User: The target is GTP cyclohydrolase from Falsibacillus, possibly just one domain of it.

Target sequence: MLIVDLDFKHPNQEMEQIHEQHLKFLKKYYENKTFMTSGPKLSANGGIIVAGNISRARLEEILKEDPYYQNGFMEFRIIEFSSTLVSSDIGVFFQEEIV

Starting antibody Fv: VH: DVQLQESGPSLVKPSQTLSLTCSVTGDSMTFGLWSWIRKFPGNRLEYMGYVISSGFTRYNPSLKSRISITRDTSKNQYYLDLNSVTTEDTATYYCANMWDLYWGQGTLVTVSA VL: DIVLTQSPATLSVTPGNSVSLSCRASQSIMFYLHWYQQKSHESPRLLIKYSSVRASGIPSRFRGRGRGTRFRLSINSVETEDFGMYFCQQSALFPFTFGGGTKLEIK

Modelled complex:
Amino acid sequence: MLIVDLDFKHPNQEMEQIHEQHLKFLKKYYENKTFMTSGPKLSANGGIIVAGNISRARLEEILKEDPYYQNGFMEFRIIEFSSTLVSSDIGVFFQEEIV
Amino acid sequence: DVQLQESGPSLVKPSQTLSLTCSVTGDSMTFGLWSWIRKFPGNRLEYMGYVISSGFTRYNPSLKSRISITRDTSKNQYYLDLNSVTTEDTATYYCANMWDLYWGQGTLVTVSA
Amino acid sequence: DIVLTQSPATLSVTPGNSVSLSCRASQSIMFYLHWYQQKSHESPRLLIKYSSVRASGIPSRFRGRGRGTRFRLSINSVETEDFGMYFCQQSALFPFTFGGGTKLEIK
Repeated sequence: MLIVDLDFKHPNQEMEQIHEQHLKFLKKYYENKTFMTSGPKLSANGGIIVAGNISRARLEEILKEDPYYQNGFMEFRIIEFSSTLVSSDIGVFFQEEIV
Repeated sequence: DVQLQESGPSLVKPSQTLSLTCSVTGDSMTFGLWSWIRKFPGNRLEYMGYVISSGFTRYNPSLKSRISITRDTSKNQYYLDLNSVTTEDTATYYCANMWDLYWGQGTLVTVSA
Repeated sequence: DIVLTQSPATLSVTPGNSVSLSCRASQSIMFYLHWYQQKSHESPRLLIKYSSVRASGIPSRFRGRGRGTRFRLSINSVETEDFGMYFCQQSALFPFTFGGGTKLEIK
């Protein structure tokens, strides 16, 4: 399992204007099931993306496609962890298929 | 080009299950937050929950024991079931894709004996 | 849940004048706030998304601003078709929530 910790650099109105482009980027990777969930951080400027069925290296390449990254509005770090306990409600996300 | 349309009964008796259908045109429903939202008399809006294309759901905790949202992507439809209704469930019910912020026209459902 | 408090509850305005509507969140929602107009017997009409981005087809007299917990919708030179209810809605924390609304009515 991979957790992406996004930090927004100097958030401003320009980020709001390209937010839909960011959503289109997210949609691409939700549709191929690379991204499992994402959303804004409530206590800081930034977001979280949870990804599976993908290598760390490939995820780094994908994240550089994000319009926020390309315009210098964000940085990211990737946290890898082993999913040893899984709720039955989300078990579909732990399949080992790579698309 | 995307249209969402609610259908179902306009009158439901107390203790019954309210069942609504949302029909989607102009979208294959492969992605989105396929949601149900209701507006009570007095203009209060409540977000009820959503389903995504995989079948994963999230429900407003205020409705958790009574609500079920399901989908059928082959029919381009998704559904609301609200169990054990009371007169307090009288509202206009909207379907919506809350990723793209599209709303249906709404359908009034009255819960009355 | 995040509580959105809209004020005032009612605004009475003469067409041609300008107004400003307030929405306050109980905790930071960054820019994840949307504004809707709803007229009697119609579905909500998206006006402003993500605090400040006008939705397609929305006249430039509608302007949104704010970030964090305080948001405003401005309507410059109100027209007769602008009457109705105005709602804010947050998409930062599930369950998504709506403000109680501001009724814009003719003075």

Expert: Nothing here is measured: every structure and every effect on binding is a model's prediction.

User: Numbering each chain sequentially, with H: for heavy, L: for light and no prefix for the target, is L:Q27W plus L:L93F predicted to be neutral for binding?

Expert: No, beneficial, and this variant becomes the working design. In CDR-L1, L:Gln27 only grazes Leu42, on a target loop, whereas L:Trp27 hydrogen-bonds to its backbone. In CDR-L3, L:Phe93 rests against Leu42 as the leucine did. The added bond may help, but the substitutions share the credit.

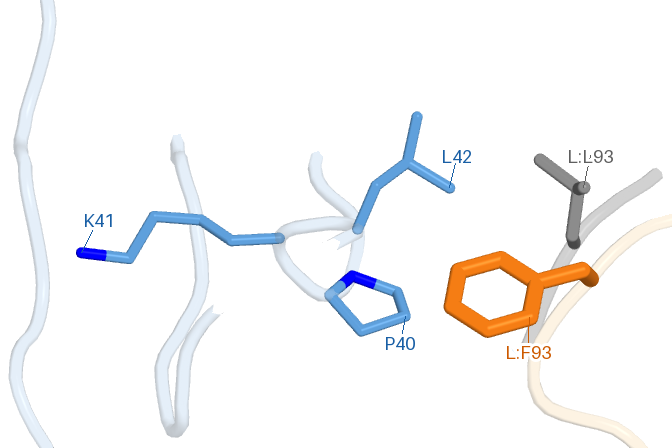
L:L93F beside Pro40, Lys41 and Leu42, with the old side chain gray, the new one orange and target residues blue. In every panel, a dashed line is a polar contact in that particular model; the description keeps to bonds found in a majority of the models.

User: Is the interaction likely to be reinforced by H:I52R with H:F56V?

Expert: No, likely undermined, so both are dropped. Neither original CDR-H2 residue holds a steady target contact, and the variant cannot be placed reliably, so the contacts leave this loss unexplained.

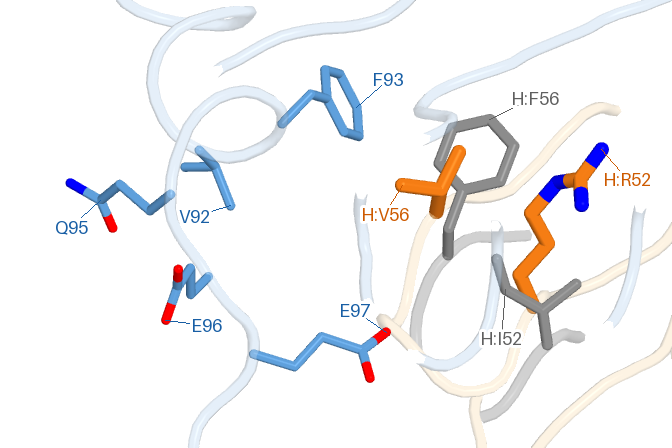
H:I52R and H:F56V with target Val92, Phe93 and Gln95 to Glu97.

User: Suppose someone swaps in L:M30F. Would that be an upgrade?

Expert: Yes, a predicted upgrade, and it joins the working design. L:Met30 in CDR-L1 lies against Phe8, while L:Phe30 also reaches Pro11 and Met15. A broad, rigid ring probably covers this hydrophobic patch better, outweighing the contacts that framework L:Arg67 loses with Asn12.

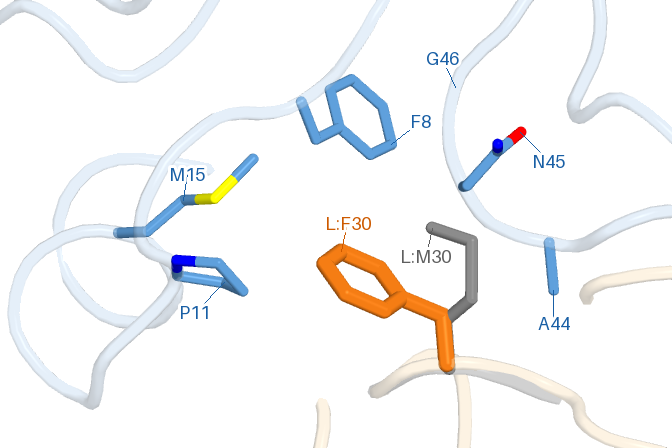
L:M30F among Phe8, Pro11, Met15 and Ala44 to Gly46.

User: Would H:F56Y be expected to raise or lower binding?

Expert: Neither, most likely, and the working design stands. Neither ring touches the target consistently, so the added hydroxyl has no evident partner there.

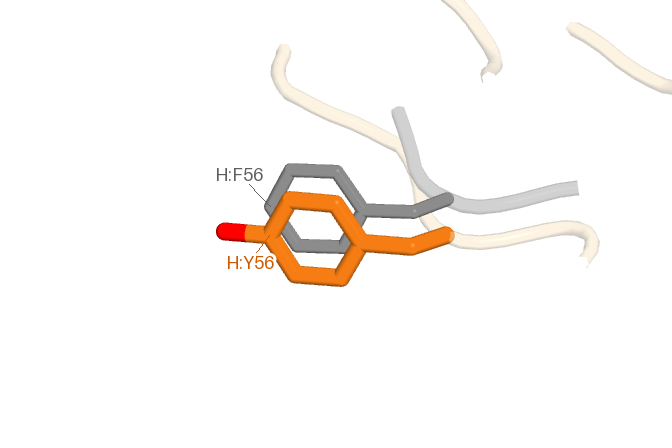
H:F56Y, with no target residue close enough to draw.

User: Is L:F30K with L:Y32N a neutral change?

Expert: No, it is predicted to be severely detrimental and is discarded. L:Phe30 covers the Phe8 patch, and L:Tyr32 meets His19 and Pro40. The variant has no dependable pose, but trading both rings for a charge and a small amide plausibly strips away important nonpolar packing.

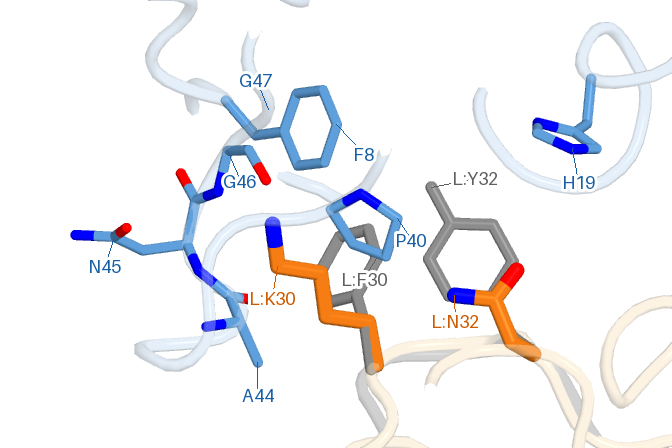
L:F30K and L:Y32N, laid onto the earlier design's pose, near Phe8, His19 and Pro40.

User: Is L:S52Q likely to strengthen the interaction?

Expert: No, it likely weakens it greatly, so the serine stays. L:Ser52 in CDR-L2 hydrogen-bonds to Glu16 on a target helix. Glutamine can also donate hydrogen bonds, yet the variant's placement is uncertain. Its longer side chain may simply not fit so close to the helix.

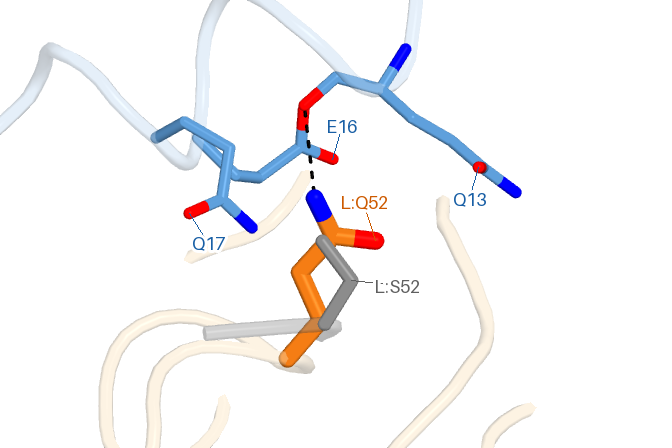
L:S52Q beside Gln13, Glu16 and Gln17.

User: Would swapping in L:F31I and L:F93Y be an upgrade?

Expert: No, a steep predicted downgrade, and neither is kept. L:Phe31 in CDR-L1 lies along Met15, Glu16 and His19, while L:Phe93 spans Pro40, Lys41 and Leu42 in the working design. Branched isoleucine may cover the helix poorly, or tyrosine's hydroxyl may be unwelcome. Without a trustworthy pose, both remain guesses.

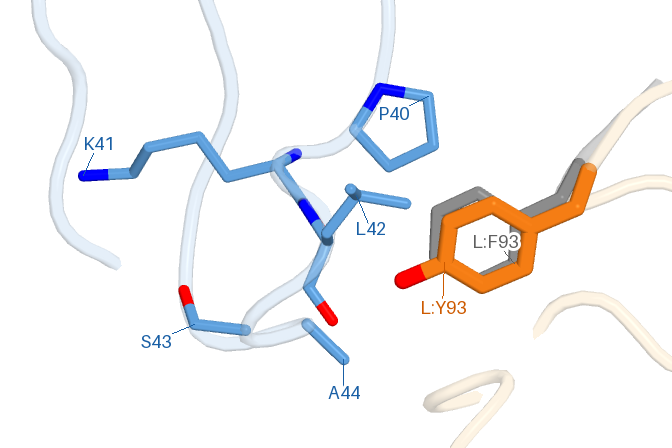
L:F93Y, laid onto the earlier design's pose, beside Pro40 to Ala44.

User: Should L:F31W with L:S51T raise or lower binding?

Expert: Lower it sharply, most likely, so the working design is unchanged. L:Ser51 in CDR-L2 only brushes Glu16, which L:Phe31 also contacts. Both replacements add bulk and could crowd the helix, though no reliable pose emerges to show whether either does.

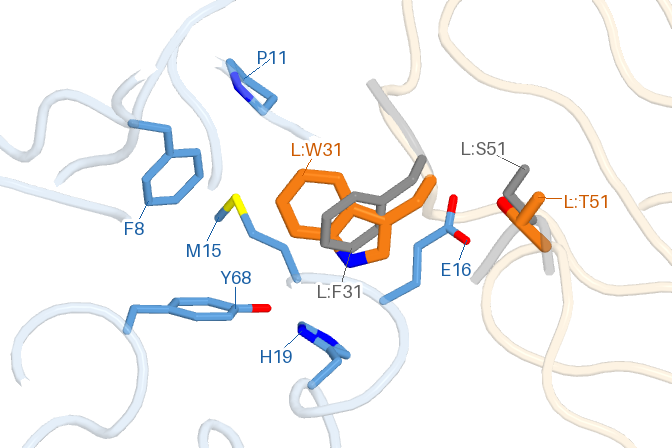
L:F31W and L:S51T near Met15, Glu16 and His19.

User: Is L:Y50M with L:S52Q neutral for binding?

Expert: No, it is predicted to be very harmful and is set aside. It removes the CDR-L2 ring lying against His19 and Leu23, along with the serine bonded to Glu16, and leaves the pose unresolved. L:S52Q alone already brings a large loss, so this says little about methionine.

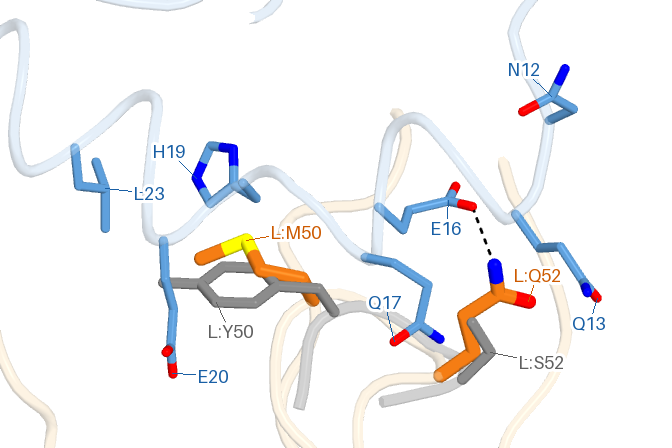
L:Y50M and L:S52Q along Glu16, His19, Glu20 and Leu23.

User: Is the interaction likely to be reinforced by L:W27Q and L:S91G?

Expert: No, likely undermined, and neither carries forward. Returning to glutamine forfeits the hydrogen bond to the Leu42 backbone, although L:Arg67 regains contact with Asn12. Neither serine nor glycine at L:91 steadily touches the target. The lost bond is a plausible cause, but glycine could also loosen CDR-L3.

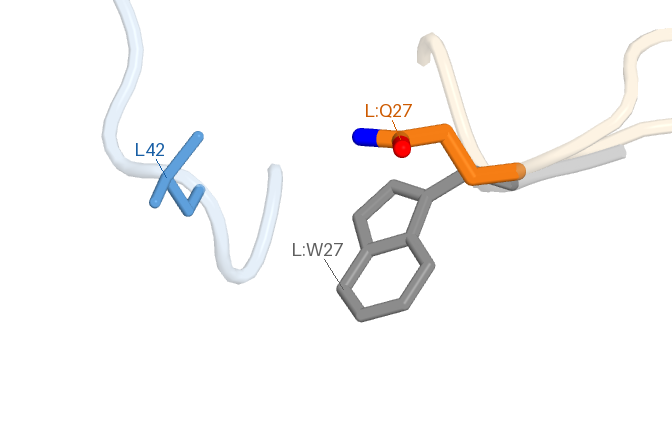
L:W27Q beside Leu42.

User: Suppose L:F30W and L:F93L go in. Is that an upgrade?

Expert: No, a major downgrade in predicted binding, so both phenylalanines stay. L:Trp30 keeps the Phe8 patch and adds Ala44, and L:Ser52 and L:Arg67 gain contacts with Gln13 and Asn12, respectively. However, L:Leu93 retains only Leu42, giving up Pro40 and Lys41, and L:Phe31 loses Met15. Those losses may matter more, though neither substitution can be singled out.

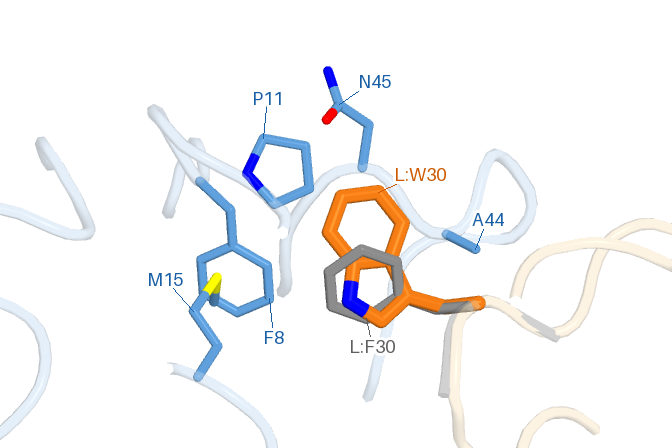
L:F30W among Phe8, Pro11, Met15, Ala44 and Asn45.

User: Would L:F31S with L:S52H be expected to raise or lower binding?

Expert: Lower it greatly, most likely, and both are rejected. The ring covering Met15, Glu16 and His19 shrinks to a serine, while the small hydrogen-bond partner of Glu16 becomes a ring. The pose is uncertain, but lost packing and added crowding are both plausible.

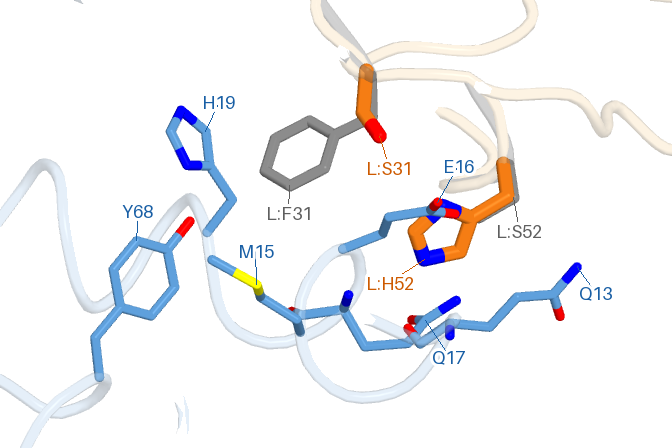
L:F31S and L:S52H, laid onto the earlier design's pose, near Gln13, Met15, Glu16 and His19.

User: Is H:F56Y together with L:S91Q a neutral change?

Expert: No, it is predicted to be beneficial, and both enter the working design. H:Tyr56 now just grazes the target's Phe93, while L:Gln91, like the serine, makes no steady target contact. Elsewhere, L:Ser52 gains Gln13 and L:Tyr50 loses Leu23. Since H:F56Y alone is neutral, L:Gln91 seems to contribute, by itself or with the tyrosine, but the contacts do not explain how.

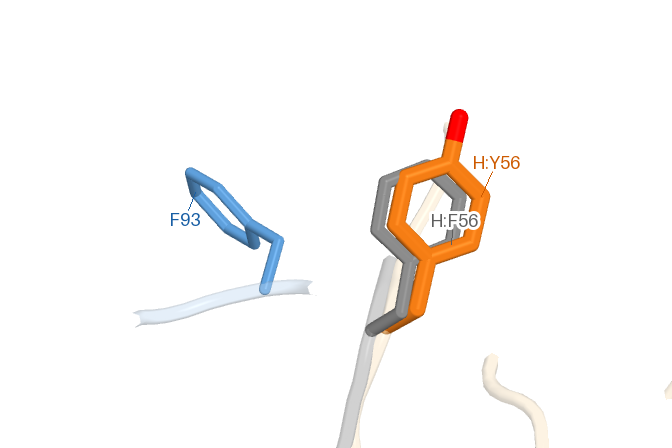
H:F56Y beside target Phe93.

User: Is H:T30S likely to reinforce the interaction?

Expert: No, it likely leaves it as is, and the threonine stays. Neither residue at this CDR-H1 position makes lasting contact with the target, so removing a methyl group probably matters little.

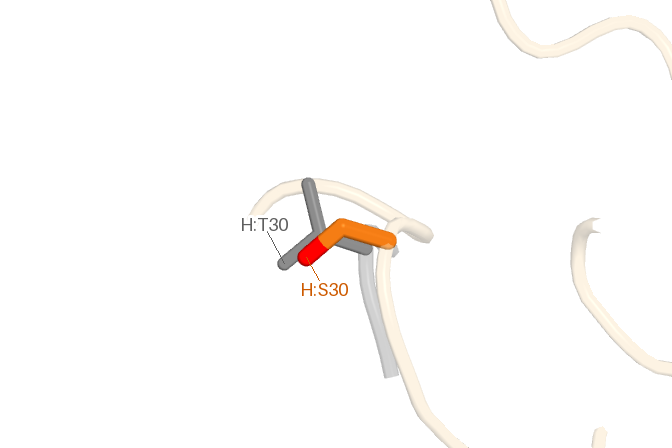
H:T30S, with no target residue near enough to show.

User: Would swapping in H:W99Y be an upgrade?

Expert: No, a large predicted downgrade, and it is not kept. H:Trp99 in CDR-H3 sits against Leu23. Tyrosine keeps that contact, hydrogen-bonds to the Leu23 backbone and reaches Lys27, so the contacts do not account for the loss. The larger indole may fill the space better or support neighboring loops.

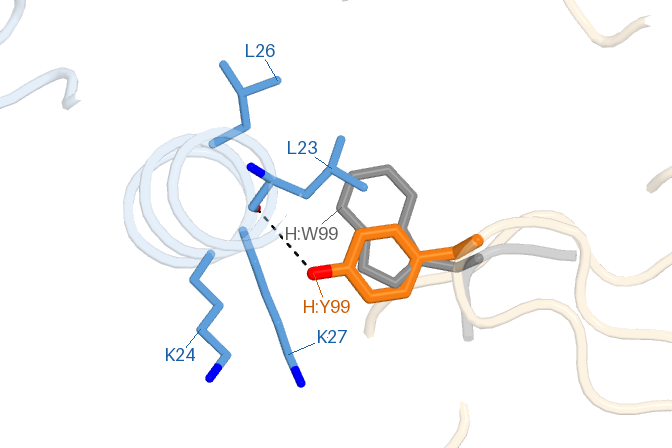
H:W99Y beside Leu23, Lys24, Leu26 and Lys27.

User: Which design comes out best, and what does this target want?

Expert: The best carries H:F56Y, L:Q27W, L:M30F, L:S91Q and L:L93F. Its predicted binding is far better than the starting design's, with moderate confidence in the modelled interface.

Final sequence: VH: DVQLQESGPSLVKPSQTLSLTCSVTGDSMTFGLWSWIRKFPGNRLEYMGYVISSGYTRYNPSLKSRISITRDTSKNQYYLDLNSVTTEDTATYYCANMWDLYWGQGTLVTVSA VL: DIVLTQSPATLSVTPGNSVSLSCRASWSIFFYLHWYQQKSHESPRLLIKYSSVRASGIPSRFRGRGRGTRFRLSINSVETEDFGMYFCQQQAFFPFTFGGGTKLEIK

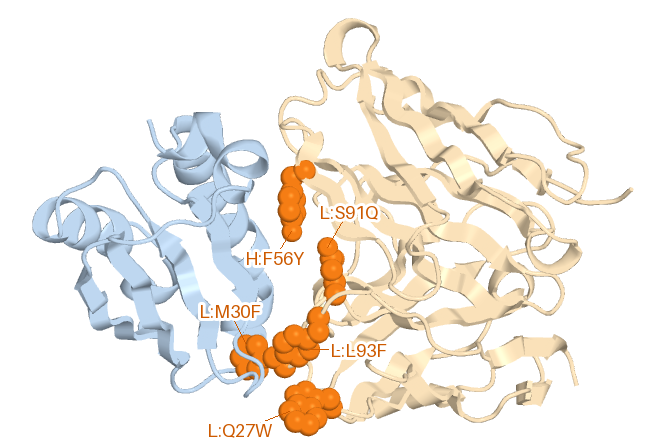
The whole final complex, with the target pale blue, the binder pale orange and side chains that differ from the start as orange spheres.

The predictions favor a largely aromatic surface, mostly from the light chain. L:Phe30 covers Phe8, Pro11 and Met15, L:Phe93 spans Pro40 to Leu42, and L:Trp27 bonds to the Leu42 backbone. Along the helix, L:Phe31, L:Tyr32 and L:Tyr50 gather around His19, H:Trp99 meets Leu23, and H:Phe31 meets Lys27 and Tyr30.

The helix's acidic residues take polar partners: small L:Ser52 and positive L:Arg67 for Glu16, and L:Lys49 for Glu20, though neither salt bridge is probed by a substitution. H:Tyr56 and L:Gln91 are favored as a pair.

The clearest things to avoid, by these predictions, are lengthening L:Ser52 to glutamine and exchanging H:Trp99 for tyrosine. Every variant replacing L:Phe31 or L:Phe93 also fares much worse, though always alongside another substitution. Side-chain fit appears to matter more here than simply adding contacts.